Substitutions in a nanobody against Sjögren's syndrome/scleroderma autoantigen 1

The target, from an unclassified Candidatus Hadarchaeia organism (possibly a single domain): MQDERIAKMTEMLLGGGKMLSVHCGTCKGPLFEFKGKVICPVCGERTEAAKAEAKPKAAPTEKVEGILSAKLNVLATQLEKETDHVKTLELLDRIKSILEVLEKLKER

The starting nanobody, numbered sequentially like the target: QVQLVETGGGLVQPGGSLRLSCTASGFISLIGFVTWYRQAPGKQRELVAVILTYLGVTNYTDSVRGRFTISRDNTKNMVYLQMNSLKPEDTAVYYCNVNLGGSWGQGTQVTVSS

The two are predicted to dock like this:
């Protein structure tokens, strides 16, 4: 579940979404702004929960980098212990996706 | 653009050793990982070893564990694969790759034969 949430966050960021400072009331994951809409990557578009006046602000770049860096450390620990080749390649693919997002954030 | 160059291959007798090197044209990002793969004739390319360059975490395929060591020189932009106790079944073209990138170098041939 946490791994799938990170994967969906990564896809959203690569597609141009911006992580917001507010969280989904249902799954507690971070919300994103994409094409002018507020979206939970796990639960979908969040139009009914938004207050008319409250406008989420984009999370600072350092906060996004911190979340992704913490996940890299977890994946590195898993990689060191992994004995199955298929799972090793899956871990590397997830690490690659996070590194691509981190590199994109540095290019802005 | 980054181009990868594998060196250090050669012909060696069983039980021998070789050290392969992976270098890049330009500066390699230190946030990523480097993998070594090999491809024997008629077989698919297979993972041999990986190193996460910042953390130093490594992993190996079972057939080389204990015989091969992947490492990075902190003072150089190079990754090595030290290959000890070589066997005929290690004969292959060896490739390095950064962050599972889409471009491959020419590789370096390792031949273990008596």
């Amino acid at each position: 579940m946490q791994d799938e949430r990170i994967a969906k966050m990564t896809e959203m960021l690569l597609g141009g979404g911006k992580m917001l400072s507010v969280h989904c009331g249902t799954c507690k994951g971070p919300l994103f702004e994409f094409k002018g809409k507020v979206i939970c990557p796990v639960c979908g578009e969040r139009t009914e929960a938004a207050k008319a006046e409250a406008k989420p602000k984009a999370a600072p770049t350092e906060k996004v980098e911190g979340i992704l860096s913490a996940k890299l450390n977890v994946l590195a620990t898993q990689l060191e212990k992994e004995t199955d080749h298929v799972k090793t390649l899956e871990l590397l693919d997830r690490i690659k996706s996070i590194l691509e997002v981190l590199e994109k954030l540095k290019e802005r | 653009q980054v181009q990868l160059v594998e060196t250090g291959g050669g012909l060696v007798q069983p039980g021998g050793s070789l050290r392969l090197s992976c270098t890049a044209s330009g500066f390699i990002s230190l946030i990523g990982f480097v993998t070594w793969y090999r491809q024997a004739p008629g077989k698919q390319r297979e993972l041999v070893a990986v190193i996460l360059t910042y953390l130093g975490v490594t992993n190996y395929t079972d057939s080389v564990r204990g015989r091969f060591t992947i490492s990075r020189d902190n003072t150089k932009n190079m990754v090595y694969l030290q290959m000890n106790s070589l066997k005929p079944e290690d004969t292959a073209v060896y490739y390095c790759n950064v962050n599972l990138g889409g471009s491959w170098g020419q590789g370096t041939q390792v031949t273990v034969s008596s």

All structures and binding changes here are computed predictions, not laboratory measurements.

Candidate 1. Glutamate goes in place of the binder's Leu52, a CDR2 residue packed against the target's Ala76, Leu79 and Ile95. Predicted binding is greatly weakened relative to the parent, the best design so far. No reliable pose emerges, probably because burying a charge in this nonpolar patch is costly.

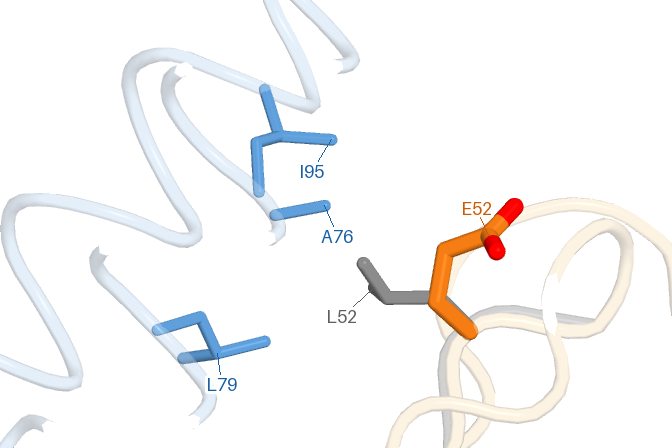
Glutamate in place of Leu52, overlaid on the parent's pose beside Ala76, Leu79 and Ile95, with the old side chain gray, the new one orange and target residues blue. In every panel, a dashed line is a polar contact in that particular model; some don't hold up in repeat predictions, and the text doesn't count them.

Candidate 2. Leucine goes in place of Asn59 in CDR2, which hydrogen-bonds to the target backbone at Leu79 and Glu82. The modelled hold is much looser. The pose is uncertain; leucine is similar in size but lacks the amide that presumably anchors this spot.

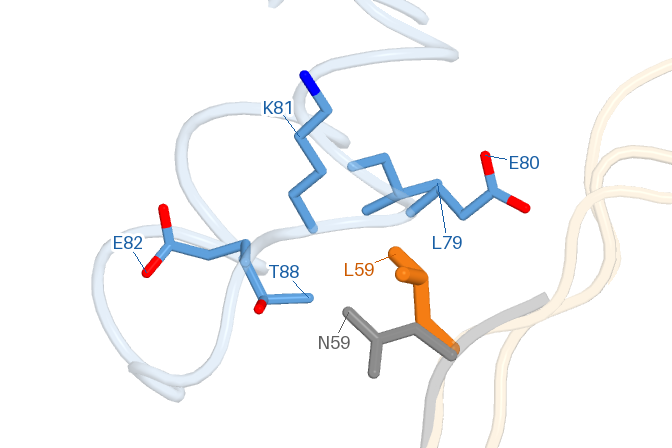
Leucine in place of Asn59, overlaid on the parent's pose near the target's Leu79 and Glu82.

Candidate 3. Glutamate goes in place of Phe33 in CDR1, whose ring rests on the target's Leu92, Ile95, Lys96 and Leu99. The predicted advantage goes to the parent, by a wide margin. No convincing complex forms. Despite the nearby lysine, this mostly hydrophobic surface seems to reject a carboxylate.

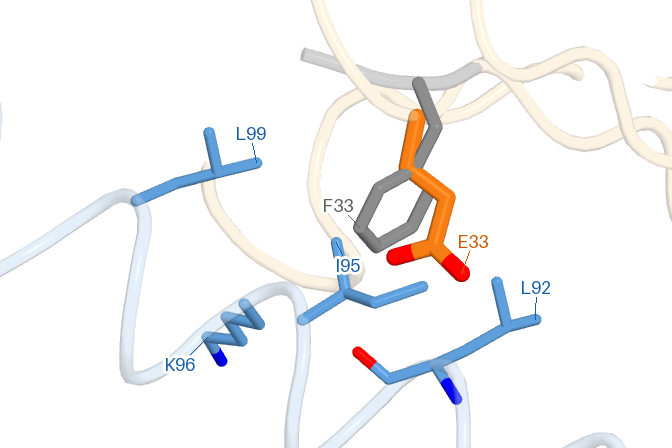
Glutamate in place of Phe33, overlaid on the parent's pose by the target's Leu92, Ile95, Lys96 and Leu99.

Candidate 4. Valine goes in place of Leu52, again facing the target's Ala76, Leu79 and Ile95. The variant is predicted to be the weaker binder. Its placement is unresolved, but valine may be too short to fill the space, even though it is nonpolar.

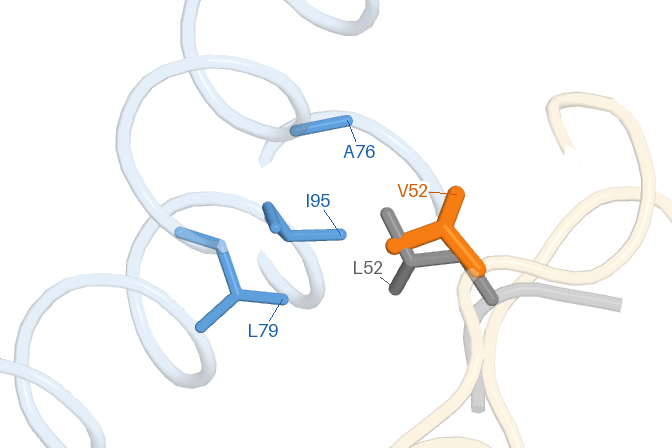
Valine in place of Leu52, with the target's Ala76, Leu79 and Ile95.

Candidate 5. Threonine goes in place of Asn59, the backbone partner of the target's Leu79 and Glu82. Computed binding is weakened. There is no dependable pose, and the short hydroxyl side chain probably cannot reproduce the amide's reach and geometry.

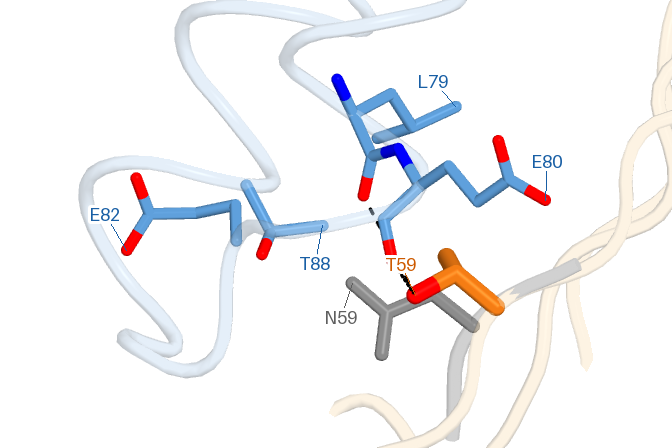
Threonine in place of Asn59, near the target's Leu79, Glu80 and Glu82.

Candidate 6. Threonine goes in place of Leu52, against the target's Ala76, Leu79 and Ile95. The predicted hold is far looser, with no settled pose. Threonine is shaped like valine but fares worse, suggesting that polarity adds to the cost of a short side chain.

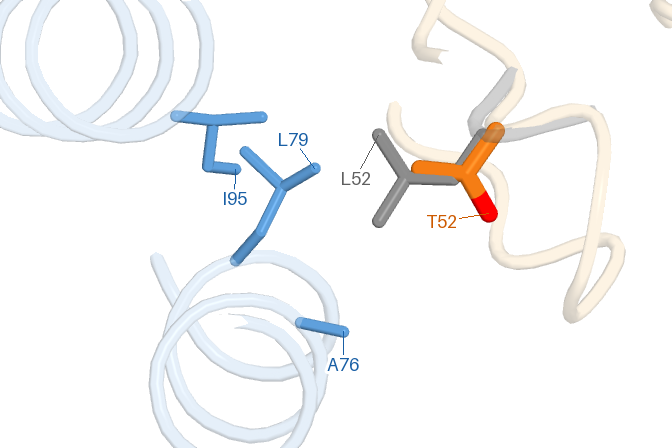
Threonine in place of Leu52, overlaid on the parent's pose beside the target's Ala76, Leu79 and Ile95.

Candidate 7. Isoleucine goes in place of Phe33, which covers the target's Leu92, Ile95, Lys96 and Leu99. The predicted advantage goes to the variant, which becomes the parent. Ile33 keeps Ile95, Lys96 and Leu99 but gives up Leu92. A compact aliphatic group may fit this helix face better, though the contacts alone do not explain the gain.

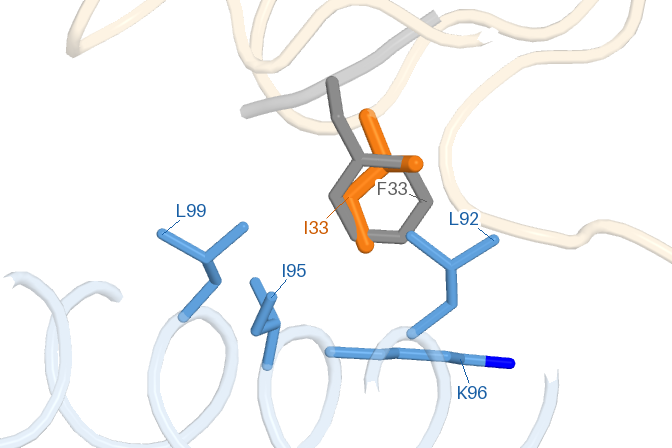
Isoleucine in place of Phe33, with the target's Leu92, Ile95, Lys96 and Leu99.

Candidate 8. Valine goes in place of Leu100 in CDR3, which lies against the target's Leu92 and Lys96. The variant is expected to bind much more weakly. No trustworthy pose appears; valine may fall short of Leu92, or its branching near the backbone may disturb the loop.

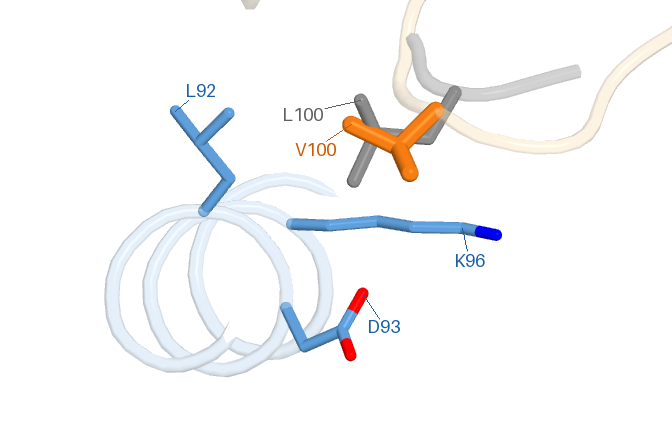
Valine in place of Leu100, with the target's Leu92, Asp93 and Lys96.

Candidate 9. Arginine goes in place of Leu30, a CDR1 residue with no consistent target contact. Predicted binding improves, and Arg30 joins Ile33 in the parent. The arginine sits near the target's Lys106, a like charge that does not account for the gain. Attraction to the target's nearby Glu103 is a possible reason.

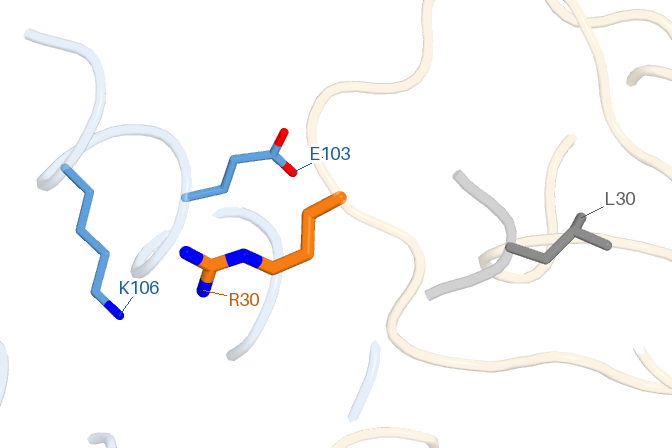
Arginine in place of Leu30 near the target's Glu103 and Lys106, with the parent overlaid on the new pose.

Candidate 10. Isoleucine goes in place of Asn59, which still bonds to the target backbone at Leu79 and Glu82. The computed hold is much looser and the pose indeterminate. As with leucine, a hydrocarbon side chain probably leaves those backbone groups without a partner.

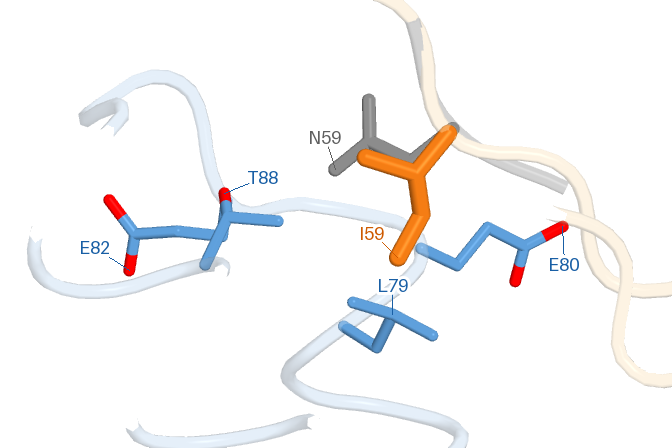
Isoleucine in place of Asn59, overlaid on the parent's pose near the target's Leu79 and Glu82.

Candidate 11. Tyrosine goes in place of Thr58 in CDR2, which only grazes the target's Glu80. The prediction is a tie, so the parent stays. Tyr58 also just brushes Glu80, suggesting that the ring points away from the interface. The binder's Leu55 picks up packing on the target's Leu72, without evident benefit.

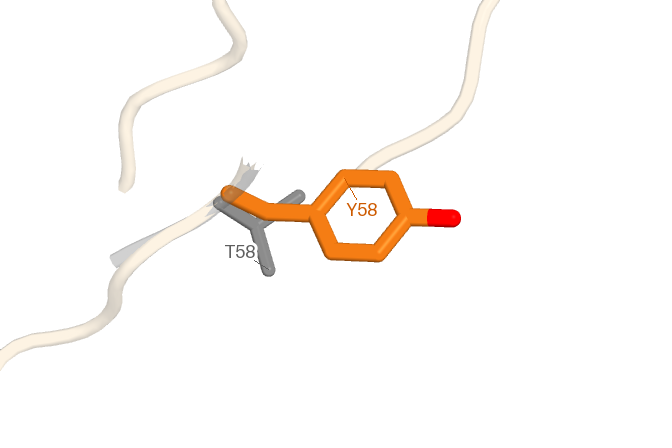
Tyrosine in place of Thr58, with no target residue close enough to draw.

Candidate 12. Alanine goes in place of Asn59, the hydrogen-bond partner of the target's Leu79 and Glu82. The variant is predicted to be much the weaker binder. Ala59 merely packs on Leu79, and the binder's Leu100 loses its backbone hydrogen bond to the target's Lys96. The binder's Leu47, Val50 and Leu55 gain packing on the target's Thr88, Leu79 and Leu72 respectively, which apparently cannot replace the lost polar contacts.

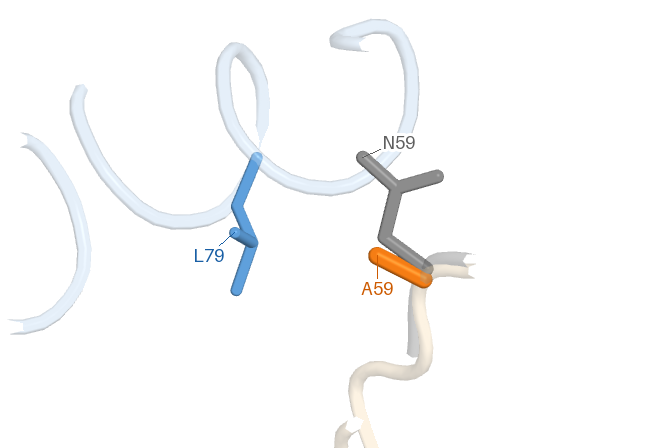
Alanine in place of Asn59 beside the target's Leu79, with the parent overlaid on the new pose.

Candidate 13. Leucine goes in place of Asn59 again, facing the target's Leu79 and Glu82, now in a parent carrying Arg30 and Ile33. Modelled binding is greatly weakened, with no reliable pose. The CDR1 gains do not seem to relieve the need for the amide.

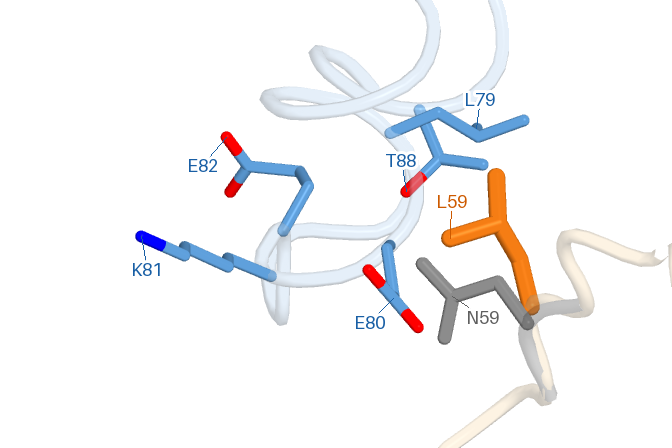
Leucine in place of Asn59, overlaid on the parent's pose near the target's Leu79, Lys81 and Glu82.

Candidate 14. Asparagine goes in place of Leu55 in CDR2, which lightly touches the target's Asn73 and Ala76. The predicted hold is tighter, and Asn55 is carried forward. It only skims Ala76, so no new contact explains the gain. A polar side chain may suit this peripheral position or favor the loop's turn.

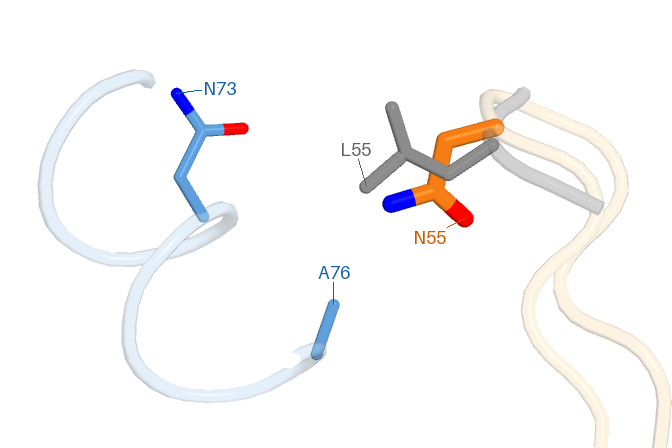
Asparagine in place of Leu55, with the target's Asn73 and Ala76.

Candidate 15. Aspartate goes in place of Asn99 in CDR3, which makes only glancing contact with the target's Lys96. The computed advantage lies heavily with the parent. No credible pose results, and so slight a contact does not explain the loss. The charge may be poorly solvated, or may unsettle the loop that presents Leu100.

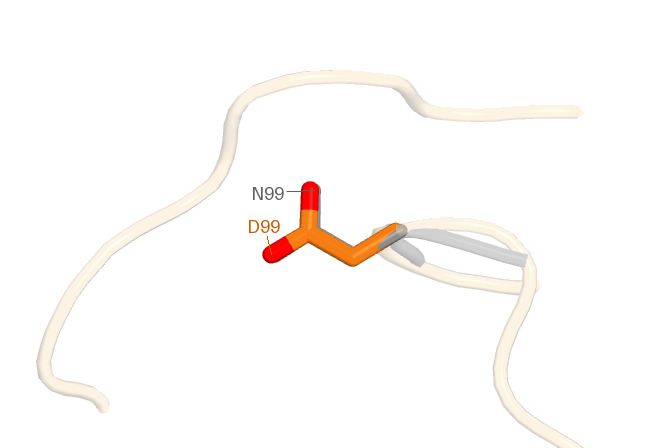
Aspartate in place of Asn99, overlaid on the parent's pose, with no target residue close enough to draw.

Candidate 16. Arginine goes in place of Asn59, at the target backbone of Leu79 and Glu82. The variant is predicted to be the weaker binder. Arg59 packs on Leu79 and Glu80 and keeps the hydrogen bond to Glu82, but loses the one to Leu79. Like threonine, it costs less than the nonpolar replacements, suggesting that hydrogen-bonding ability partly compensates.

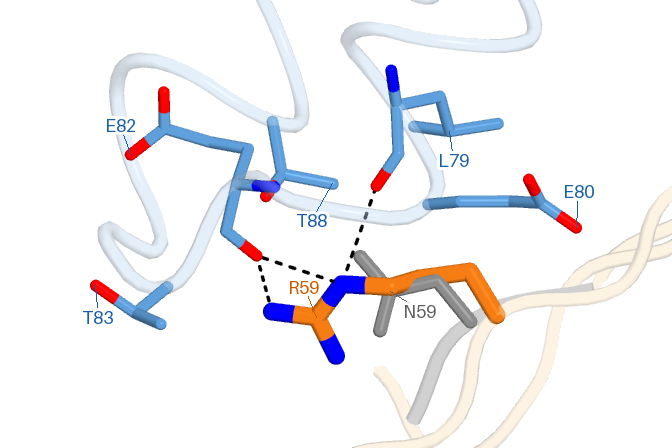
Arginine in place of Asn59, with the target's Leu79, Glu80 and Glu82.

Candidate 17. Glutamate goes in place of Tyr54 in CDR2, which packs on the target's Leu72 and Leu99 and hydrogen-bonds to the Leu72 backbone. Predicted binding is greatly weakened, and the pose is unresolved. The likely cause is trading a broad ring and a hydrogen-bond donor for a charge between leucines.

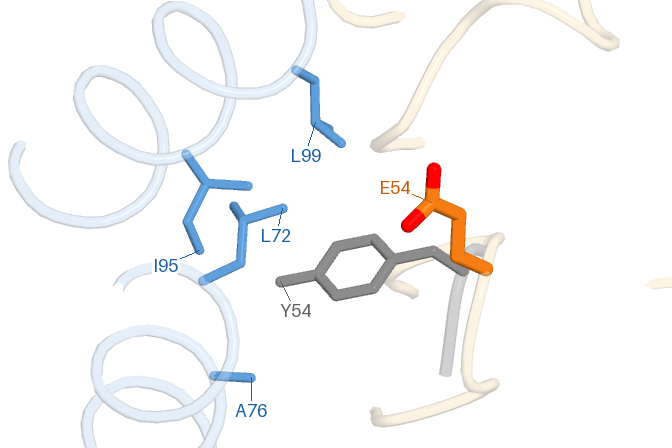
Glutamate in place of Tyr54, overlaid on the parent's pose near the target's Leu72 and Leu99.

The best design is candidate 14, carrying Arg30, Ile33 and Asn55: QVQLVETGGGLVQPGGSLRLSCTASGFISRIGIVTWYRQAPGKQRELVAVILTYNGVTNYTDSVRGRFTISRDNTKNMVYLQMNSLKPEDTAVYYCNVNLGGSWGQGTQVTVSS

It is predicted to bind far better than the starting nanobody, with moderate confidence in the modelled interface. In this complex, Arg30 packs against the target's Glu103 and forms a salt bridge with it.

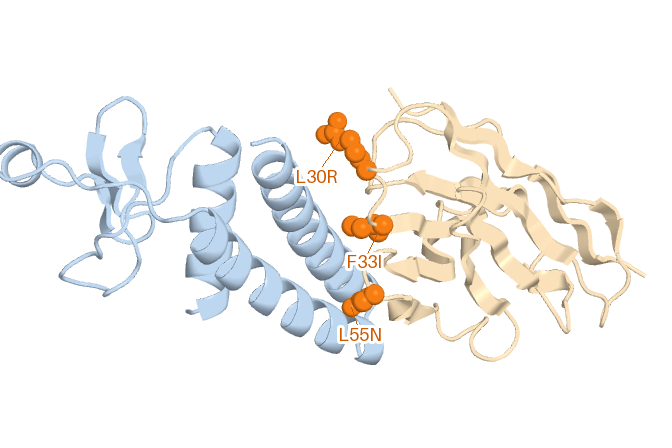
The final complex, with the target pale blue, the binder pale orange and the substituted side chains as orange spheres.

The predictions favor a binder that covers the target's hydrophobic helical surface with well-fitted, uncharged side chains. Leucine is preferred at binder position 52, against Ala76, Leu79 and Ile95, and at 100, against Leu92 and Lys96. Isoleucine suits 33, against Ile95, Lys96 and Leu99, and tyrosine suits 54, against Leu72 and Leu99. The binder's Val50, on Leu92, and Val57, on Ala76 and Glu80, add packing but remain untested.

Around this core, the predictions favor asparagine at binder position 59, which bonds to the target backbone at Leu79 and Glu82 and outperforms every replacement tried. They also favor arginine at 30, near the target's Glu103, and asparagine at the peripheral position 55, while 58 tolerates tyrosine. They argue against acidic residues at 33, 52, 54 and 99, shorter side chains at 52 and 100, and nonpolar ones at 59.